Engineer: Which surface does this 63-residue minibinder cover on its target, 2-amino-4-hydroxy-6-hydroxymethyldihydropteridine diphosphokinase?

The target sequence is MAQVFLSLGSNLGDRKENLSRSISFLEKRLMVIKKSSLYETKPWGGLIQPYYINQIIEVRSNLPPMTFLKFTKKIERKMGRFKKGGSNSRIIDIDIIFYDRKLIKCRELTVPHLSFHKRLFVLQPMAEINSRMKIPGTTTRIYKVLNMSSDTTSVEKLI

The starting binder is QEPTLQDFVGKELTPEELEEFFAILENMPDSGFVYVAVEEPNGEEVFKEMTFAEFEASMLAQQ

The predicted pose of the binder on its target:
């Protein structure tokens, strides 16, 4: 079974319920091994929007990478979109951060996620559940990536 | 001599090297290739390139 790390995020509606519901959908085909605490963060890029709640989960999967991606996209679509002023925002964002120790580059999927190393809202919960995990192919561990981060986004663990 | 992902195999990356690693990954062709970190018999890790179809077939065979 593949070891996969997912980033879950919501800034619309009942954010905690959205994360919990997304995990319930994921559990229909995946085994959830660990869940980080919830972290509240300011939207990336300085946009004026409700604050995100983010969570990292570790799962085990028999799904190949593209099938896995399609499964996560199906959940995002099933949970729906929020329409406000003509813009389309998803109720839930599900991002693949790591898929085993693989570097994957294809049209629809790049792994590791290209921006995770710049985002405290990924790095802090990731370090909570596996601070010593290495970036694939290197000996650089998550806690060192977190310590190197220059991201100034406010990220707070909830309860 | 531009850096490749192979130049970073088995390294503890500096902040600059970390950015370079992800920039290389971002700019690679998206033609459906996978780079798998594998351990060679001599204990060194290397990236092995395979097509996406080969990679998915190999995962199914391991199931």
């Amino acid at each position: 079974m593949a070891q996969v790390f997912l980033s879950l995020g919501s800034n619309l509606g009942d954010r905690k319920e959205n994360l919990s519901r997304s995990i319930s959908f994921l559990e229909k085909r995946l085994m959830v091994i660990k869940k980080s605490s919830l972290y509240e963060t300011k939207p990336w890029g300085g946009l004026i929007q409700p604050y995100y709640i983010n969570q990292i989960i570790e799962v085990r999967s028999n799904l190949p990478p593209m099938t896995f991606l399609k499964f996560t996209k199906k959940i995002e679509r099933k949970m729906g979109r929020f329409k406000k002023g003509g813009s389309n925002s998803r109720i839930i964002d599900i991002d693949i951060i790591f898929y085993d120790r693989k570097l994957i580059k294809c049209r629809e999927l790049t792994v590791p996620h290209l921006s995770f190393h710049k985002r405290l809202f990924v790095l802090q919960p990731m370090a909570e559940i596996n601070s010593r995990m290495k970036i694939p192919g290197t000996t650089t561990r998550i806690y060192k990536v977190l310590n190197m981060s220059s991201d100034t986004t406010s990220v707070e663990k909830l309860i | 001599q531009e850096p490749t992902l192979q130049d970073f195999v088995g390294k503890e990356l500096t902040p600059e090297e970390l950015e370079e690693f992800f920039a290389i990954l971002e700019n690679m062709p998206d033609s459906g290739f996978v780079y798998v970190a594998v351990e060679e018999p001599n204990g060194e890790e290397v990236f092995k390139e395979m097509t996406f179809a080969e990679f998915e077939a190999s995962m199914l065979a391991q199931q």

Analyst: It covers an exposed target strand around L103 and K105, the neighbouring stretch from P112 to H117, the loop from I135 to T140, and helical patches near P65 and V145. All structures and binding outcomes here are computed, and none is measured.

Engineer: Is the interaction likely to be reinforced by F52→V in the binder?

Analyst: Yes, likely reinforced. In the binder's second helix, F52 rests against target P65 and M66, whereas valine only grazes M66 and I104. Elsewhere, binder L25 and G32 gain backbone hydrogen bonds to target K105, so losing the ring may let the binder settle better. This mutant becomes the parent sequence.

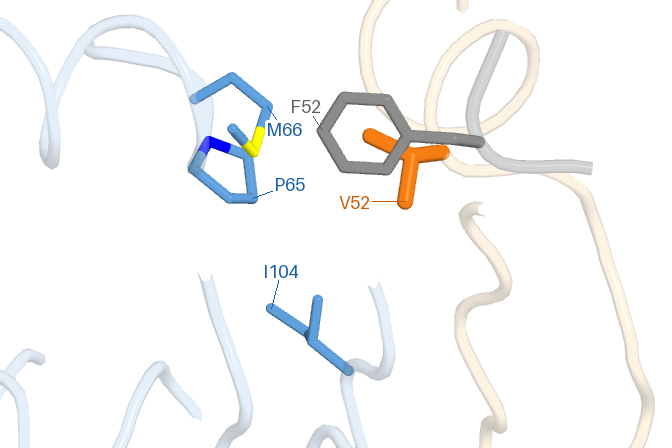
F52→V near target P65, M66 and I104, with the old side chain gray, the new one orange and target residues blue. Dashes in these pictures mark polar contacts in a single prediction; the text goes by what most predictions agree on, which may be fewer bonds.

Engineer: How does F22→W/E26→D change affinity?

Analyst: It probably lowers it. Both sit in the binder's first helix. Tryptophan keeps phenylalanine's contacts with target P112, L114, F116, H117 and I135, and adds a hydrogen bond to the H113 backbone. Aspartate keeps glutamate's contacts with K105 and L114. The contacts don't explain the decline, and neither replacement can be blamed alone.

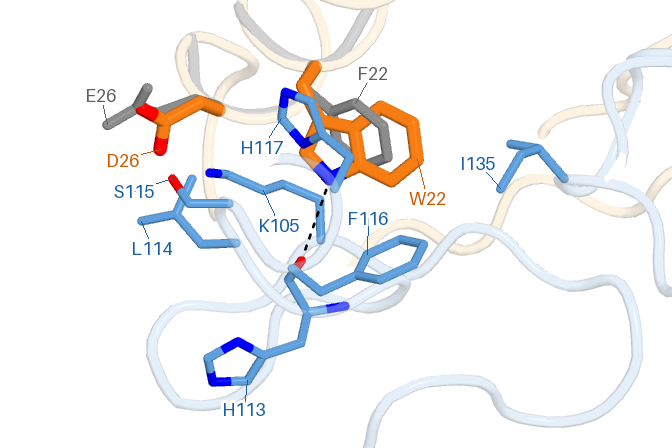
F22→W/E26→D with target K105, H113 to H117 and I135.

Engineer: Is G10→A/E26→G/M28→L better, worse or the same as the parent sequence?

Analyst: Better, by prediction. Binder loop position 10 keeps its backbone bond to target G137, while G26 largely withdraws from K105 and L114. Where loop residue M28 only brushes K105, leucine lies against it and forms a backbone hydrogen bond, although binder L25 loses its own. Leucine may shelter the lysine's hydrocarbon stem, but the credit cannot be divided. All three replacements carry forward.

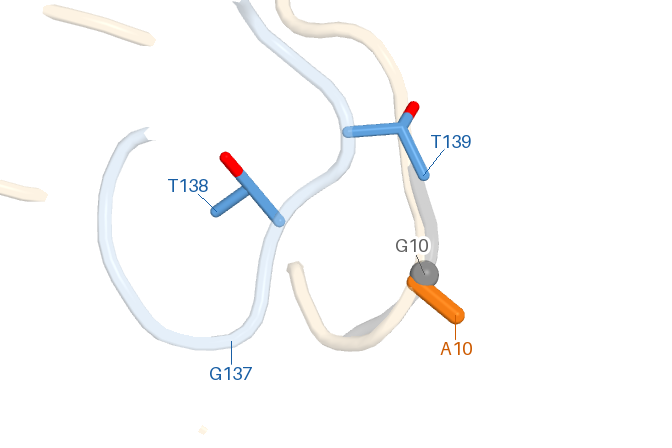
G10→A beside target G137, T138 and T139.

Engineer: What is the verdict on D30→E?

Analyst: Predicted to be detrimental. Binder loop residue D30 touches target C106 and R107, with a backbone bond to R107. Glutamate retains only the R107 packing, though binder G26 gains a bond to K105. The charge is unchanged, so the extra length may disturb the loop's fit.

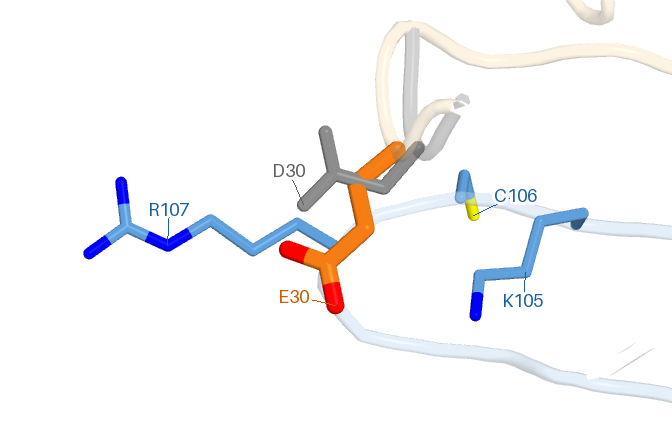
D30→E beside target K105, C106 and R107.

Engineer: Does binding rise after E19→S/F22→V?

Analyst: No, it is expected to fall. In the first helix, serine loses glutamate's hydrogen bond to target H117. Valine reaches L114 and H117 but leaves P112, F116 and I135, and binder F21 and L25 lose contacts too. Both shorter side chains may contribute, despite a new salt bridge from binder D30 to K105.

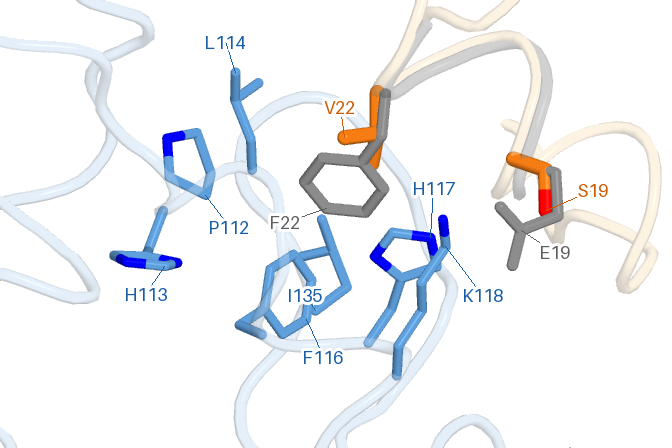
F22→V/E19→S with target residues including P112, L114, F116, H117 and I135.

Engineer: Is F22→Y an upgrade over the parent sequence?

Analyst: No, it is a large predicted downgrade. Tyrosine still meets target L114, F116 and H117 but loses P112 and I135, and binder F21 also loses I135. Only a hydroxyl is added, which suggests that this mostly nonpolar pocket accommodates it poorly.

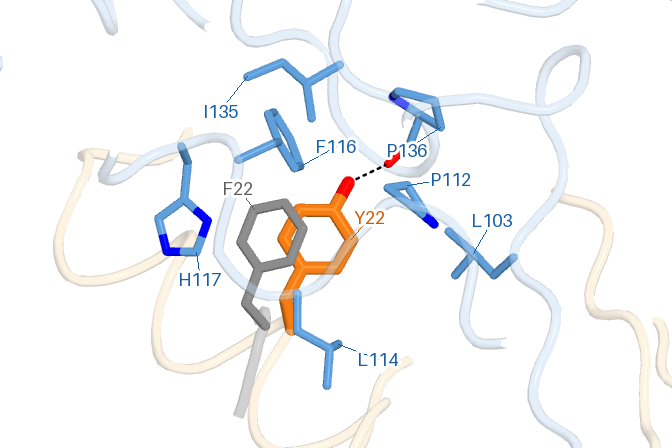
F22→Y with target residues including P112, L114, F116, H117 and I135.

Engineer: Is K11→A likely to reinforce the interaction?

Analyst: No, it is likely to undermine it severely. This binder loop position keeps its backbone hydrogen bonds to target T139, so the contacts offer no explanation. Lysine's length or charge may matter in some other way.

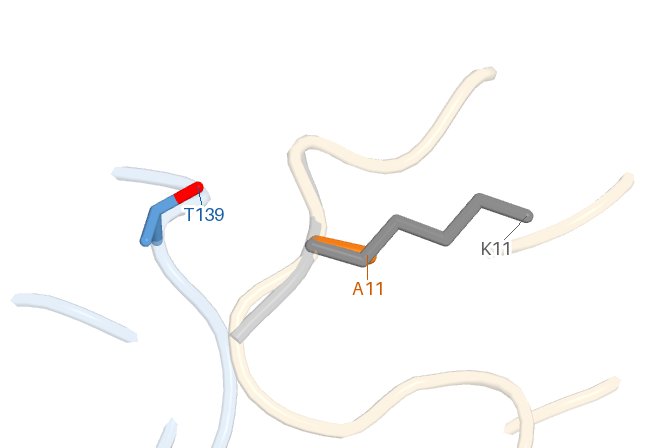
K11→A beside target T139.

Engineer: What does F55→L do to affinity?

Analyst: It probably lowers it. From the second helix, F55 spans target P65, Y99 and K102. Leucine misses Y99, and binder M59 loses that contact too. Despite new contacts elsewhere, the broader ring seems to cover this patch better.

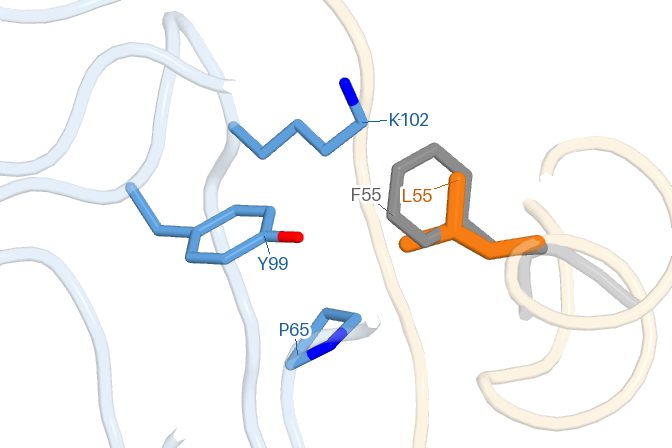
F55→L with target P65, Y99 and K102.

Engineer: Does F22→H come out better, worse or the same?

Analyst: Far worse in the prediction. Phenylalanine fills the pocket around target L114 and F116, but the histidine mutant cannot be placed reliably, so its contacts are unknown. A smaller, polar ring is plausibly a poor match for that lining.

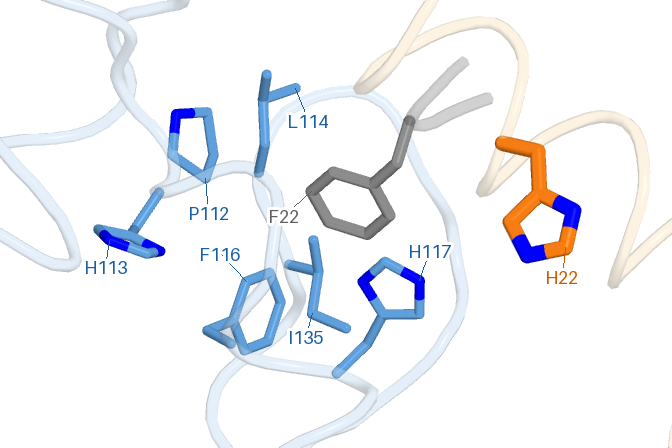
F22→H with target P112, H113, L114, F116, H117 and I135.

Engineer: And the verdict on F22→R/P29→L?

Analyst: Strongly detrimental, as modelled. In the parent sequence, F22 occupies its pocket and loop residue P29 skims target K105. The mutant has no dependable bound arrangement. Burying arginine's charge could be costly, but removing proline could also loosen the loop.

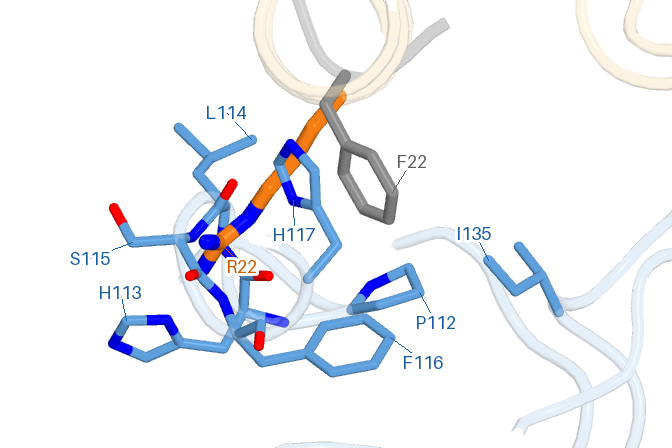
F22→R, laid onto the parent sequence's pose, with target P112 to H117 and I135.

Engineer: Does binding go up with K11→R/A37→V?

Analyst: No, it is predicted to stay about flat. Arginine preserves the backbone bonds to target T139. On the binder's first strand, valine makes fuller contact with G137 than alanine does, while small gains and losses occur elsewhere. Given the alanine result at 11, a long, positive side chain may be what counts there, although A37→V could mask a difference. The parent sequence stays.

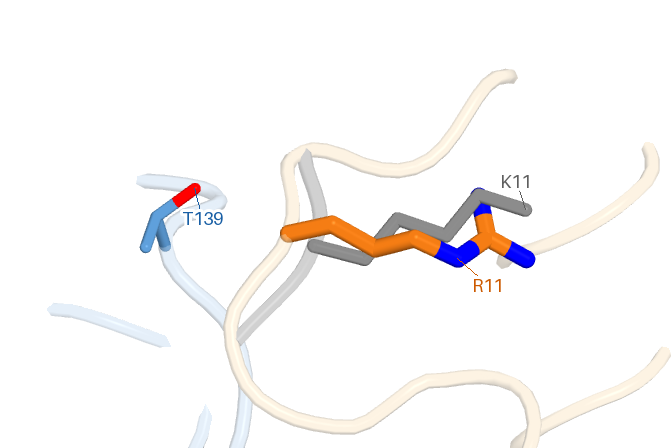
K11→R beside target T139.

Engineer: Would V52→L be an upgrade?

Analyst: Yes, a predicted upgrade, and it carries forward. Valine hardly reaches target M66 and I104, whereas leucine nestles against P65, M66 and C106. Taking all three residues tried here, the site seems to favor nonpolar reach without a rigid aromatic ring.

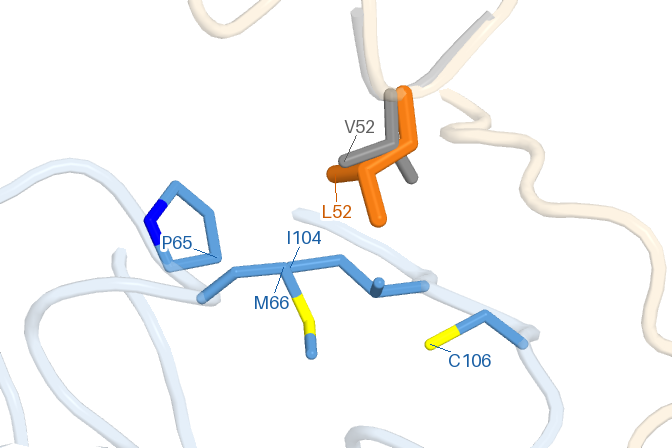
V52→L with target P65, M66, I104 and C106.

Engineer: Is the interaction likely to be strengthened by V9→L?

Analyst: No, likely weakened. In the binder's early loop, leucine turns a glancing contact with target G137 into a closer one. That doesn't account for the loss, but it shows that more contact need not help.

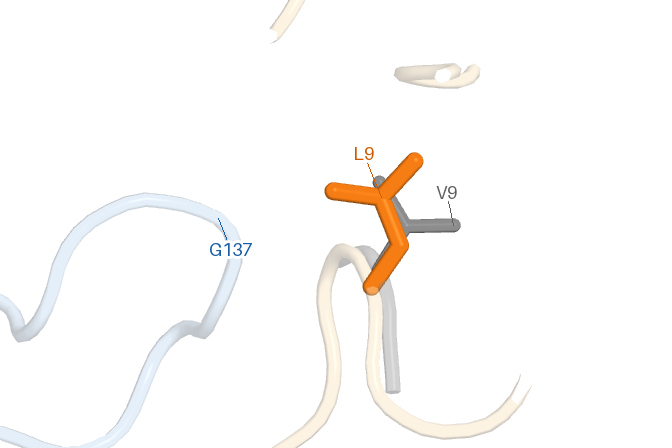
V9→L beside target G137.

Engineer: How does affinity respond to F8→Q?

Analyst: It probably drops sharply. Both residues sit only at the fringe of target G137 and T138, yet binder F22 loses its contact with P112. The phenylalanine may support the binder's own fold, a job that polar glutamine would do poorly.

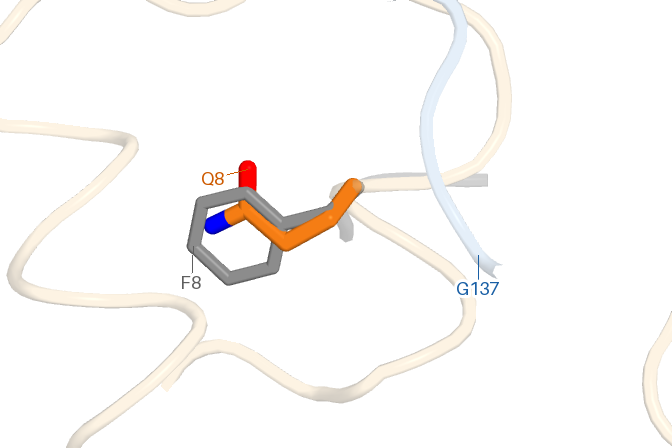
F8→Q near target G137.

Engineer: Is E12→Y better, worse or the same as the parent sequence?

Analyst: Predicted to be worse. This loop position keeps its backbone bond to target T139, but glutamate's salt bridge with K144 gives way to simple packing. A neutral ring apparently cannot make up for the charge pair.

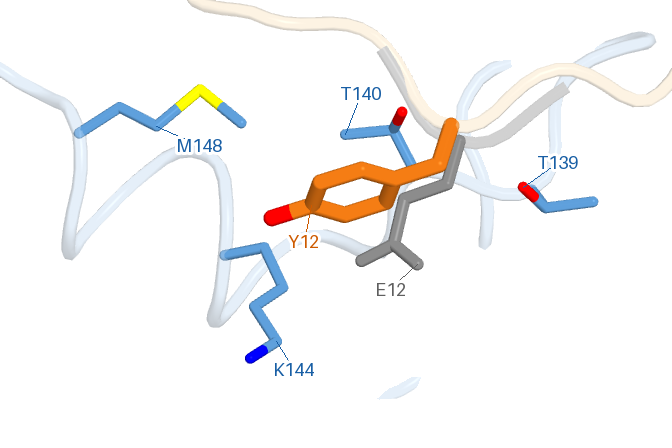
E12→Y with target T139, T140, K144 and M148.

Engineer: Your verdict on L13→K?

Analyst: Highly detrimental, by prediction. Lysine keeps this loop residue's contact with target T138 and its backbone bond to T140. However, binder F21 loses I135 while gaining G137, and F22 loses P112. A charge replacing leucine may unsettle the nonpolar packing that positions the first helix.

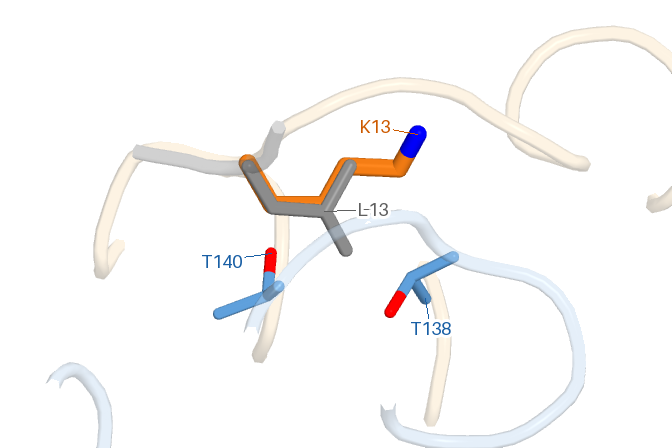
L13→K beside target T138 and T140.

Engineer: Does binding rise with F33→V/Y35→F?

Analyst: Yes, it is expected to rise, and both replacements are kept. On the binder's first strand, position 33 retains its backbone bond to target K105, and position 35 still bonds to and lies against L103. The unchanged contacts leave the gain unexplained. Valine's preference for strands or the removal of a hydroxyl could help, but neither is tested alone.

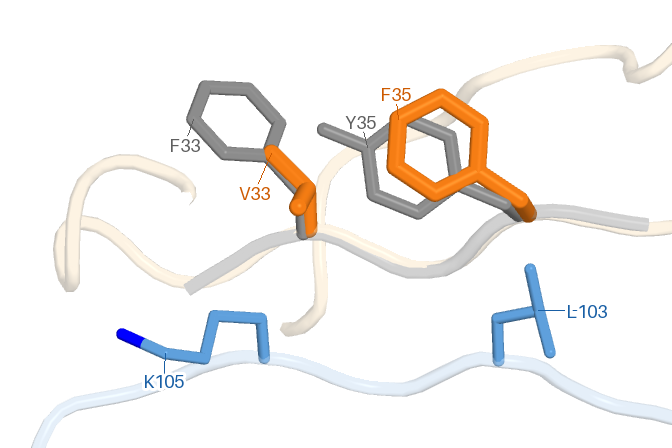
F33→V/Y35→F beside target L103 and K105.

Engineer: Which design is best overall?

Analyst: That last mutant, which differs from the start by G10→A/E26→G/M28→L/F33→V/Y35→F/F52→L. It is predicted to bind far better than the starting binder, with a confidently modelled interface.

Its sequence is QEPTLQDFVAKELTPEELEEFFAILGNLPDSGVVFVAVEEPNGEEVFKEMTLAEFEASMLAQQ

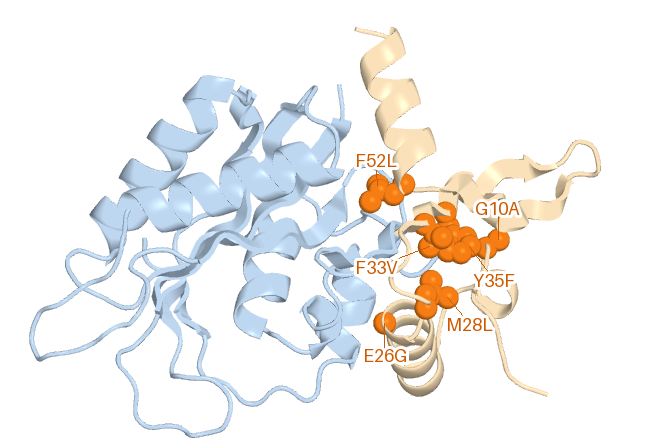
The whole final complex, with the target pale blue, the binder pale orange and side chains that differ from the start as orange spheres.

Engineer: What does this target want from a binder?

Analyst: The predictions favor backbone pairing along two edges: binder positions 32, 33 and 35 with target K105 and L103, and positions 10 to 13 with target G137, T139 and T140. Between them, they favor phenylalanine at 22 in the pocket around target L114 and F116, flanked by nonpolar L18, F21 and L25. On the second helix, leucine suits 52 beside target P65 and M66, and an aromatic ring at 55 reaches Y99.

In the binder's loops, they favor nonpolar F8 and L13, a long positive residue at 11, glutamate at 12 facing target K144, and aspartate at 30. They argue against polar or charged replacements at 8, 13 and 22, trimming 11 or 55, and lengthening 9 or 30. Every mutant that replaces F22 is predicted to bind worse, even the one that adds a hydrogen bond there.